Engineer: The target is a RusA family crossover junction endodeoxyribonuclease from Streptomycetaceae, possibly only one domain of it. Enzymes of this family cut four-way DNA junctions.

Target sequence: MIWDFVIPGIPLSVNSKDAKKKQRWIEHVRSCATGKLPEDGFPLSGDVSVSVTYFHSGGTDVDIDNILKRIIDGMYPEVMDDDAQIQDVSASRREMVGASFRNPPPIILPYLVSADPFVYVTVYAAMPQEELPWIGKMKR

The binder is a nanobody of 113 residues, and both chains are numbered sequentially, not by an antibody scheme.

Starting binder: QVQLQESGGGLVQAGGSLRLSCAASGNTSGIRLFGWYRQAPGKEREFVAAINWDGNTEYADSVKGRFTISRDNAKNTVYLQMNSLKPEDTAVYYCASATFNYWGQGTQVTVSS

In silico complex, binder last:
Amino acid sequence: MIWDFVIPGIPLSVNSKDAKKKQRWIEHVRSCATGKLPEDGFPLSGDVSVSVTYFHSGGTDVDIDNILKRIIDGMYPEVMDDDAQIQDVSASRREMVGASFRNPPPIILPYLVSADPFVYVTVYAAMPQEELPWIGKMKR
Amino acid sequence: QVQLQESGGGLVQAGGSLRLSCAASGNTSGIRLFGWYRQAPGKEREFVAAINWDGNTEYADSVKGRFTISRDNAKNTVYLQMNSLKPEDTAVYYCASATFNYWGQGTQVTVSS
């Protein structure tokens, strides 16, 4: 894991037509993604994998596949130069109420205690394509 | 069916210390995560500290190095040791276990200069 951050709030769907709401959400994401960036090593220059987890308190109508675009829009150019660097993306949703957490990242503890909805984002180096089980390096 | 009761608040001079307690009672099975929050008049509720059953802790930047959260599982009690208190720490302090949406009634901490 190279970088992680929390975005408090209910994530915005890519289907939202409200341009001001879209701009405010992307600015909120950017503020969260860059608030404690190290002075060196960013933006990331290599290929990355991005994992997005929406934590909620039940009864959500968020479609998990619709939240990725506006989160990723807030991550470049500061976290990575270009969204073309993203080779893998995953999205999950998790209900906090009634759950027990083993060894959670410390940065999510405040939101797990309050049970306020939030998104947890992790960034790691993408596995090189030739190391995948079904893809190899081309040879002459 | 869980009740959280805070105690230990009061008036203290700047630089002083207080120890808050949060006792959990009722059906406490499954409660594994506790936290302290605070709210000053006219301000939003603010995170202070959290402790998970596995010993993981987290602190707000404004209290790191001055406050320590701990728990006694035998007594179902969580503590907040507050040292080097500042006037900015003046607030009502709430204990919470919001995984099950349980909050205490609050205890007033007042730090005089």

Where does the binder sit?

Analyst: Mostly on one stretch of the target: a loop from Met96 to Pro104, then helical residues from Pro106 to Ser114. Lys36 and Asp116 lie at the edges. The loop offers exposed backbone, and the helical part offers greasy side chains such as Leu109, Leu112 and Val113. The binder's Asp54 and Asn56 hydrogen-bond to loop backbone, while its Leu33 and Glu58 pack against the helical part. All structures here, and every gain, loss or tie, are computed estimates, not measurements.

Engineer: The first step is aspartate 54 to tyrosine. The Asp54 side chain hydrogen-bonds to the backbone of the target's Asn103. Does the substitution raise, lower or preserve predicted binding?

Analyst: It lowers it, by a large margin in the predictions, so the starting design remains the incumbent. Tyr54 has no reliably modelled position. A likely reason is that a bulky aromatic ring replaces a compact, charged acid.

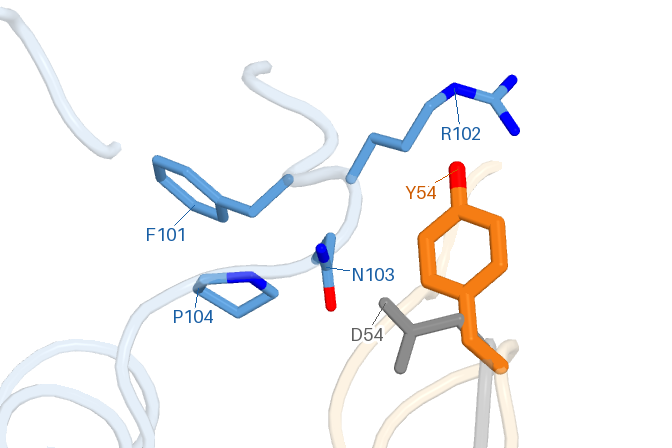
Binder aspartate 54 to tyrosine, laid onto the earlier design's pose, near target Phe101, Arg102, Asn103 and Pro104; the old side chain is gray, the new one orange and the target's residues blue. Dashes in these pictures mark polar contacts in a single prediction; some don't hold up in repeat predictions, and the text doesn't count them.

Engineer: Next come two substitutions together: asparagine 56 to arginine and threonine 99 to methionine. Asn56 hydrogen-bonds to the backbone of the target's Pro104, and Thr99 makes only light contact with Val97 and Gly98. Is the pair predicted to strengthen binding?

Analyst: No, predicted binding gets weaker, and the incumbent stays. Neither new side chain settles into a dependable place. Both are longer than what they replace, so crowding is possible, but the step can't say which one does the harm.

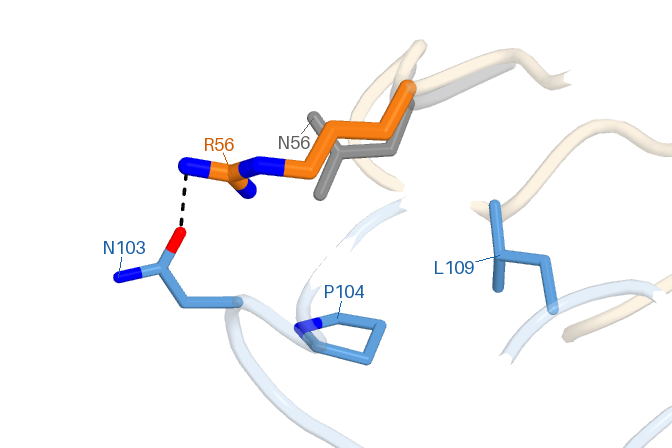
Binder asparagine 56 to arginine, with target Asn103, Pro104 and Leu109.

Engineer: Now asparagine 56 to glycine, alone. That removes the side chain that bonds to Pro104's backbone. Stronger binder, weaker binder or no change?

Analyst: Stronger binder, by prediction, and Gly56 enters the incumbent. The hydrogen bond is gone and only a faint touch on the target's Leu109 replaces it, so the contacts don't explain the gain. Relief of crowding is one possible reason.

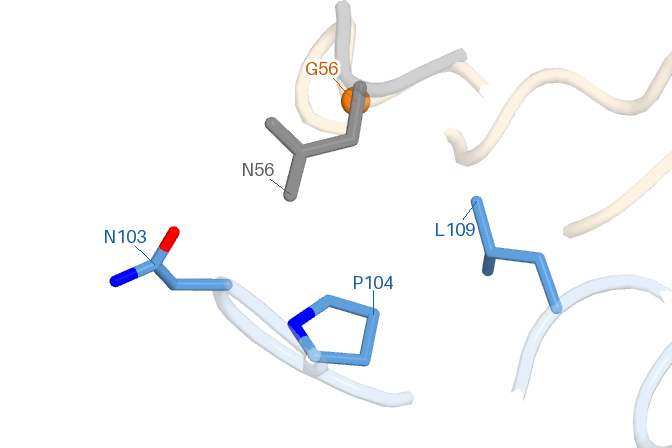
Binder asparagine 56 to glycine, with target Asn103, Pro104 and Leu109.

Engineer: With Gly56 in place, the next step combines glycine 35 to tyrosine and glycine 56 to lysine. Gly35 lies lightly against the target's Val113, and Gly56 against Leu109. Which way does predicted binding move?

Analyst: Down, and far down; the incumbent is unchanged. Neither new side chain can be placed with confidence. Two large residues replace two glycines, so lack of room is a fair inference, though the blame can't be divided between them.

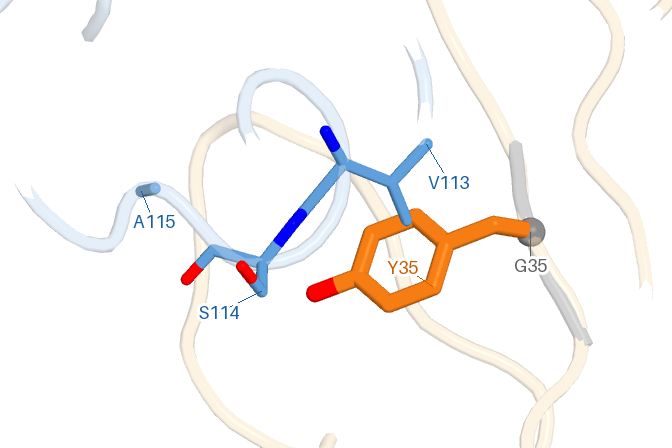
Binder glycine 35 to tyrosine, laid onto the earlier design's pose, with target Val113, Ser114 and Ala115.

Engineer: Then serine 29 to phenylalanine. Ser29 has no lasting contact with the target. Does the larger residue strengthen predicted binding?

Analyst: No, binding is predicted to weaken, and the incumbent holds. Phe29 finds no lasting contact either, so the interface offers no explanation.

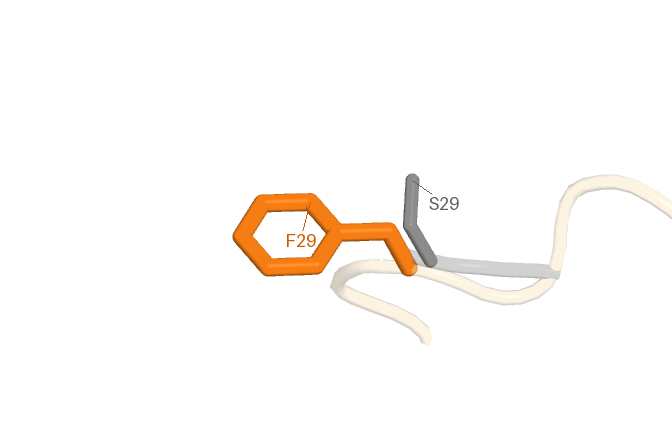
Binder serine 29 to phenylalanine, with no target residue close enough to be drawn.

Engineer: Alanine 98 to methionine is next. Ala98 pairs backbone to backbone with the target's Val113 and packs against Val113 and Ala115. Which bin: stronger, weaker or no change?

Analyst: Weaker binder, according to the predictions, so Ala98 stays. Met98 has no clear modelled position. Alanine is already in close contact here, and the longer side chain probably has too little space.

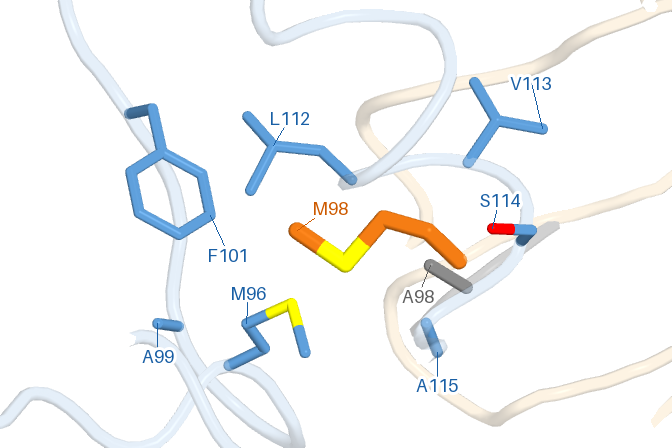
Binder alanine 98 to methionine, among target Met96, Ala99, Phe101, Leu112, Val113, Ser114 and Ala115.

Engineer: Back to position 54, with aspartate to glutamate. Asp54 still bonds to the backbone of Asn103. Does predicted binding rise, fall or hold?

Analyst: It rises, and Glu54 joins the incumbent. The side chain keeps its hydrogen bond and now also packs on Asn103. Nearby, the binder's Arg32 gains a hydrogen bond to Phe101's backbone and packs on Arg102, while Asn52 and Trp53 lose their bonds to Phe101. Glutamate probably suits the spot because it keeps the acid and adds a little reach.

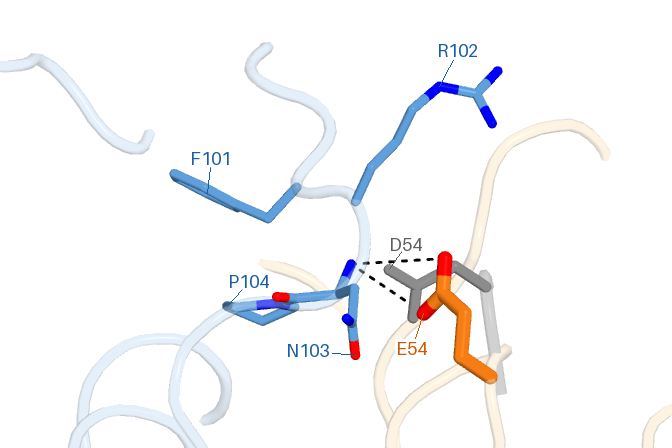
Binder aspartate 54 to glutamate, with target Phe101, Arg102, Asn103 and Pro104.

Engineer: The following step is alanine 50 to proline. Ala50 packs on the target's Leu109. Is a stronger binder predicted?

Analyst: No, a much weaker one, so Ala50 remains. Pro50 touches both Leu109 and Pro110, yet Arg32 and Glu54 lose their hydrogen bonds to the target and Glu58 loses its packing on Leu109. Proline's rigid ring may disturb the binder's own backbone.

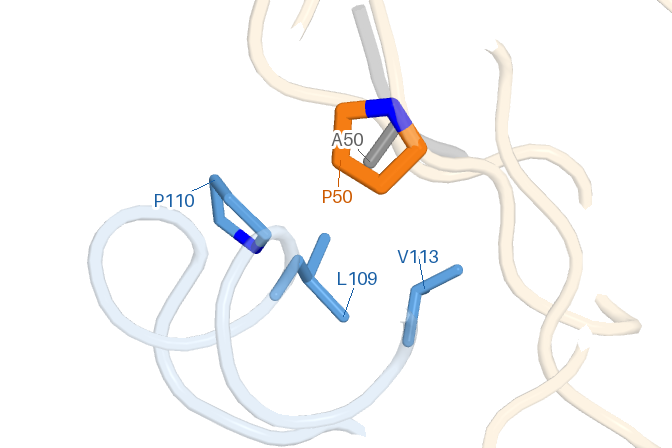
Binder alanine 50 to proline, with target Leu109, Pro110 and Val113.

Engineer: Now glycine 35 to glutamine, by itself. Gly35 still only grazes Val113. Stronger, weaker or unchanged?

Analyst: Weaker, and by a wide predicted margin; the incumbent keeps Gly35. Gln35 has no trustworthy placement. This time position 35 is isolated, and the likely trouble is the lack of room for a side chain.

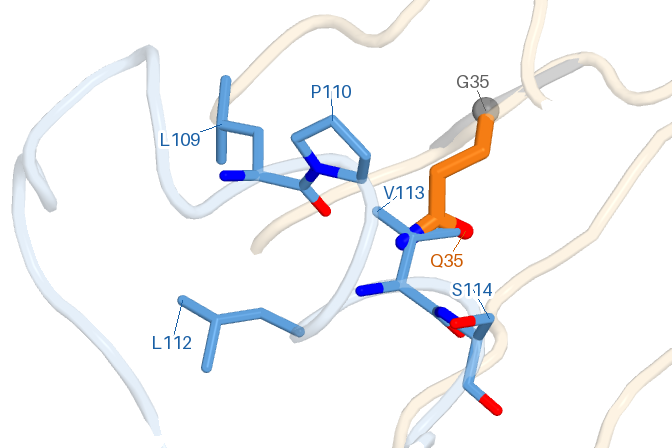
Binder glycine 35 to glutamine, laid onto the earlier design's pose, with target Leu109, Pro110, Leu112, Val113 and Ser114.

Engineer: Next is threonine 99 to glycine. Thr99 has light contacts with several target residues, from Met96 to Ala99 plus Leu112 and Ala115. What happens to predicted binding?

Analyst: It is raised, and Gly99 is carried forward. Those light contacts give way to a backbone-to-backbone hydrogen bond with the target's Gly98. Arg32 and Glu54 lose their hydrogen bonds in this model, so the gain comes despite some losses. Glycine's small size and flexibility may let the two backbones meet.

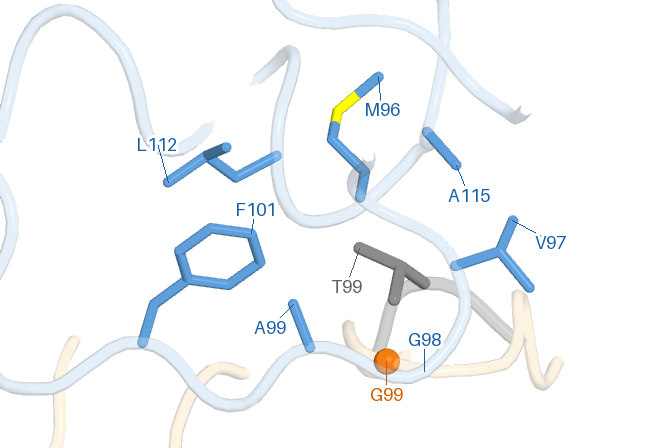
Binder threonine 99 to glycine, among target Met96, Val97, Gly98, Ala99, Phe101, Leu112 and Ala115.

Engineer: Then leucine 33 to isoleucine. Leu33 packs on the target's Phe101, Pro104, Leu109 and Leu112. Does this strengthen binding in the predictions?

Analyst: No, predicted binding stays about the same, and the incumbent keeps leucine. Ile33 retains all of those contacts except Pro104. Arg32 and Glu54 regain their hydrogen bonds, while Tyr37 loses one to Ser114's backbone and Trp103 loses its packing there. The gains and losses may simply offset each other.

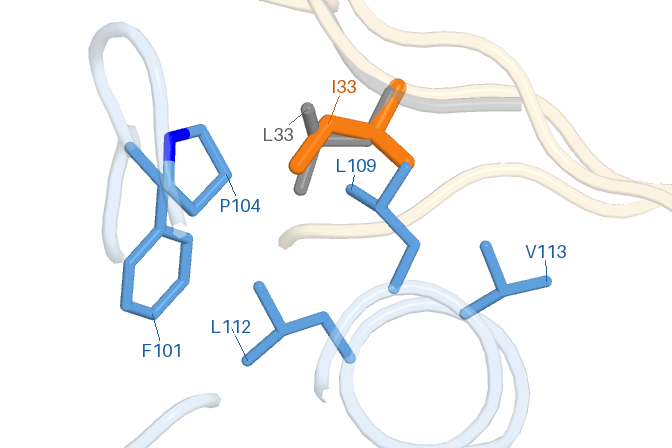
Binder leucine 33 to isoleucine, with target Phe101, Pro104, Leu109, Leu112 and Val113.

Engineer: Serine 97 to lysine follows. Ser97 just brushes Val113. Which bin does it fall into?

Analyst: Weaker binder, with a large predicted drop, so Ser97 stays. Lys97 can't be placed reliably. A long, charged side chain is probably a poor match for a small space beside a greasy valine.

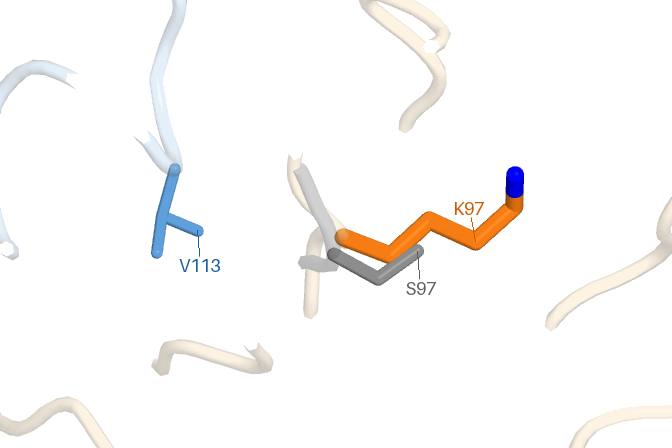
Binder serine 97 to lysine, with target Val113.

Engineer: Another pair: asparagine 52 to serine with phenylalanine 100 to glycine. Asn52 packs on Leu109, and Phe100 packs on the target's Gly98. Do the two together raise, lower or preserve predicted binding?

Analyst: They raise it, and both enter the incumbent. Ser52 touches Pro104 and Leu109 only lightly, and Gly100 has no steady contact. Elsewhere, Arg32 and Glu54 recover their hydrogen bonds to the backbones of Phe101 and Asn103, and Ala98 packs on Phe101. Smaller side chains may let the neighbors settle better, but the two contributions can't be separated.

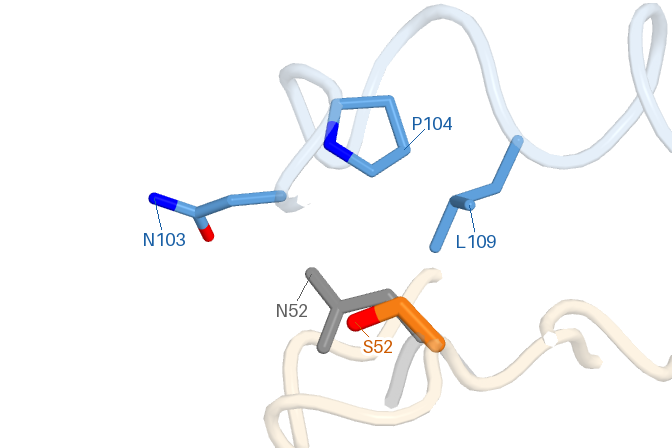
Binder asparagine 52 to serine, with target Asn103, Pro104 and Leu109.

Engineer: Position 33 again, now leucine to alanine. Leu33 has the same four packing partners as before. Is binding predicted to strengthen?

Analyst: No, it comes out about level, and Leu33 stays. Ala33 only skims Leu109 and Val113. Ser52 now packs on Pro104 and Leu109, and Ala98 on Val113, though Arg32 and Glu58 each lose some packing. Compensation by neighbors is a plausible reason.

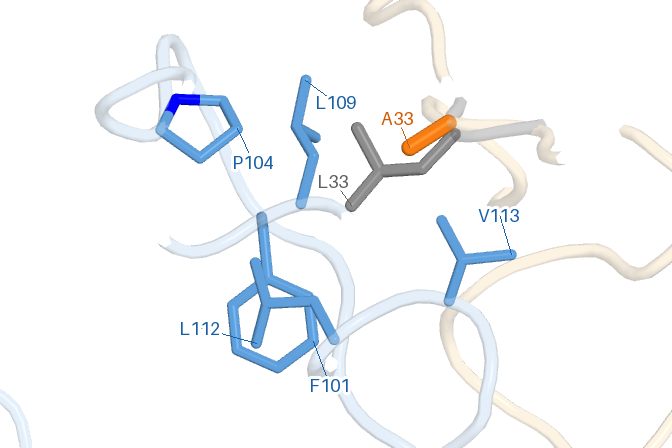
Binder leucine 33 to alanine, with target Phe101, Pro104, Leu109, Leu112 and Val113.

Engineer: Next, phenylalanine 34 to methionine together with glycine 99 to leucine. Phe34 lightly touches Val113, and Gly99 holds the backbone bond to Gly98. Stronger, weaker or no change?

Analyst: Weaker, by prediction; the incumbent stands. Met34 touches Val113 much as Phe34 did. Leu99 packs on Met96 but gives up the bond to Gly98, and Gly30 loses its backbone bond to Ser100. The lost backbone pairing may matter, though the step doesn't isolate either substitution.

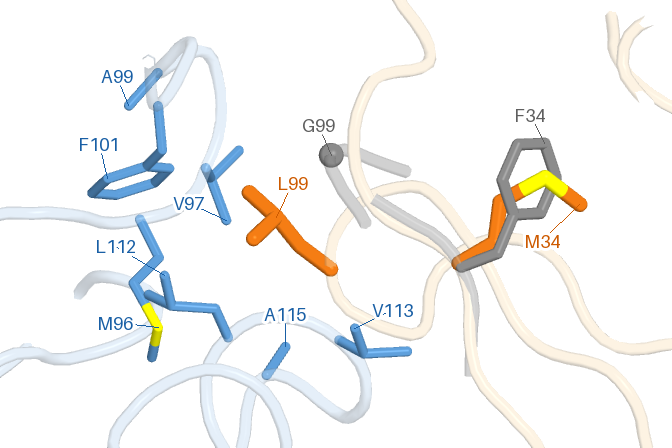
Binder glycine 99 to leucine and phenylalanine 34 to methionine, with the old binder laid onto the new pose, among target Met96, Val97, Ala99, Phe101, Leu112, Val113 and Ala115.

Engineer: And isoleucine 51 to valine? Ile51 makes slight contact with Leu109.

Analyst: Predicted binding is preserved, so isoleucine remains. Val51 makes the same slight contact, as might be expected from two similar greasy side chains.

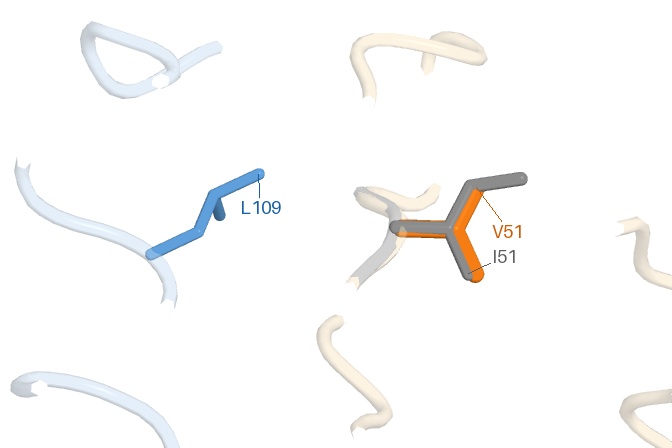
Binder isoleucine 51 to valine, with target Leu109.

Engineer: Which design is the overall best?

Analyst: The one carrying Ser52, Glu54, Gly56, Gly99 and Gly100. It is predicted to bind far better than the starting design.

Final binder: QVQLQESGGGLVQAGGSLRLSCAASGNTSGIRLFGWYRQAPGKEREFVAAISWEGGTEYADSVKGRFTISRDNAKNTVYLQMNSLKPEDTAVYYCASAGGNYWGQGTQVTVSS

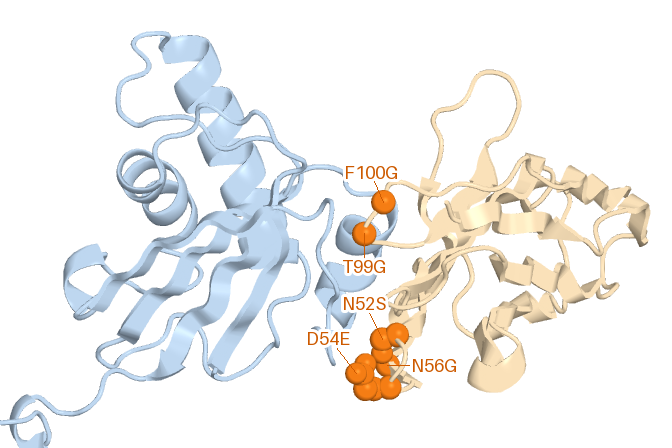
The whole final complex, with the target pale blue, the binder pale orange and the side chains that differ from the start shown as orange spheres.

Engineer: What does this target want from a binder?

Analyst: The predictions favor polar reach toward the loop and small residues where the chains run close. At position 54, an acid suits the backbone of Asn103: glutamate beats aspartate, and tyrosine does badly. Arg32 adds a bond to Phe101's backbone, even though it sits near the target's like-charged Arg102.

Against the helical part, position 33 accepts leucine, isoleucine or alanine about equally, so its exact shape seems to matter little. Tyr37, Phe47 and Glu58 also make contact there, and Arg45 and Asp61 form salt bridges with Asp116 and Lys36. None of those five is tested by substitution, so their importance is inferred from contacts alone.

Keep position 35 as glycine, 50 and 98 as alanine, and 97 as serine; each alternative tried there is predicted to be worse. Glycine is also favored at 56 and 99, where larger residues fare poorly, though arginine, lysine, methionine and leucine are tried there only in pairs. Ser52 and Gly100 help as a pair, with their separate shares unknown. Above all, avoid adding bulk in these tight places, and don't judge a substitution by its contact list alone: losing Asn56's hydrogen bond goes with a predicted gain.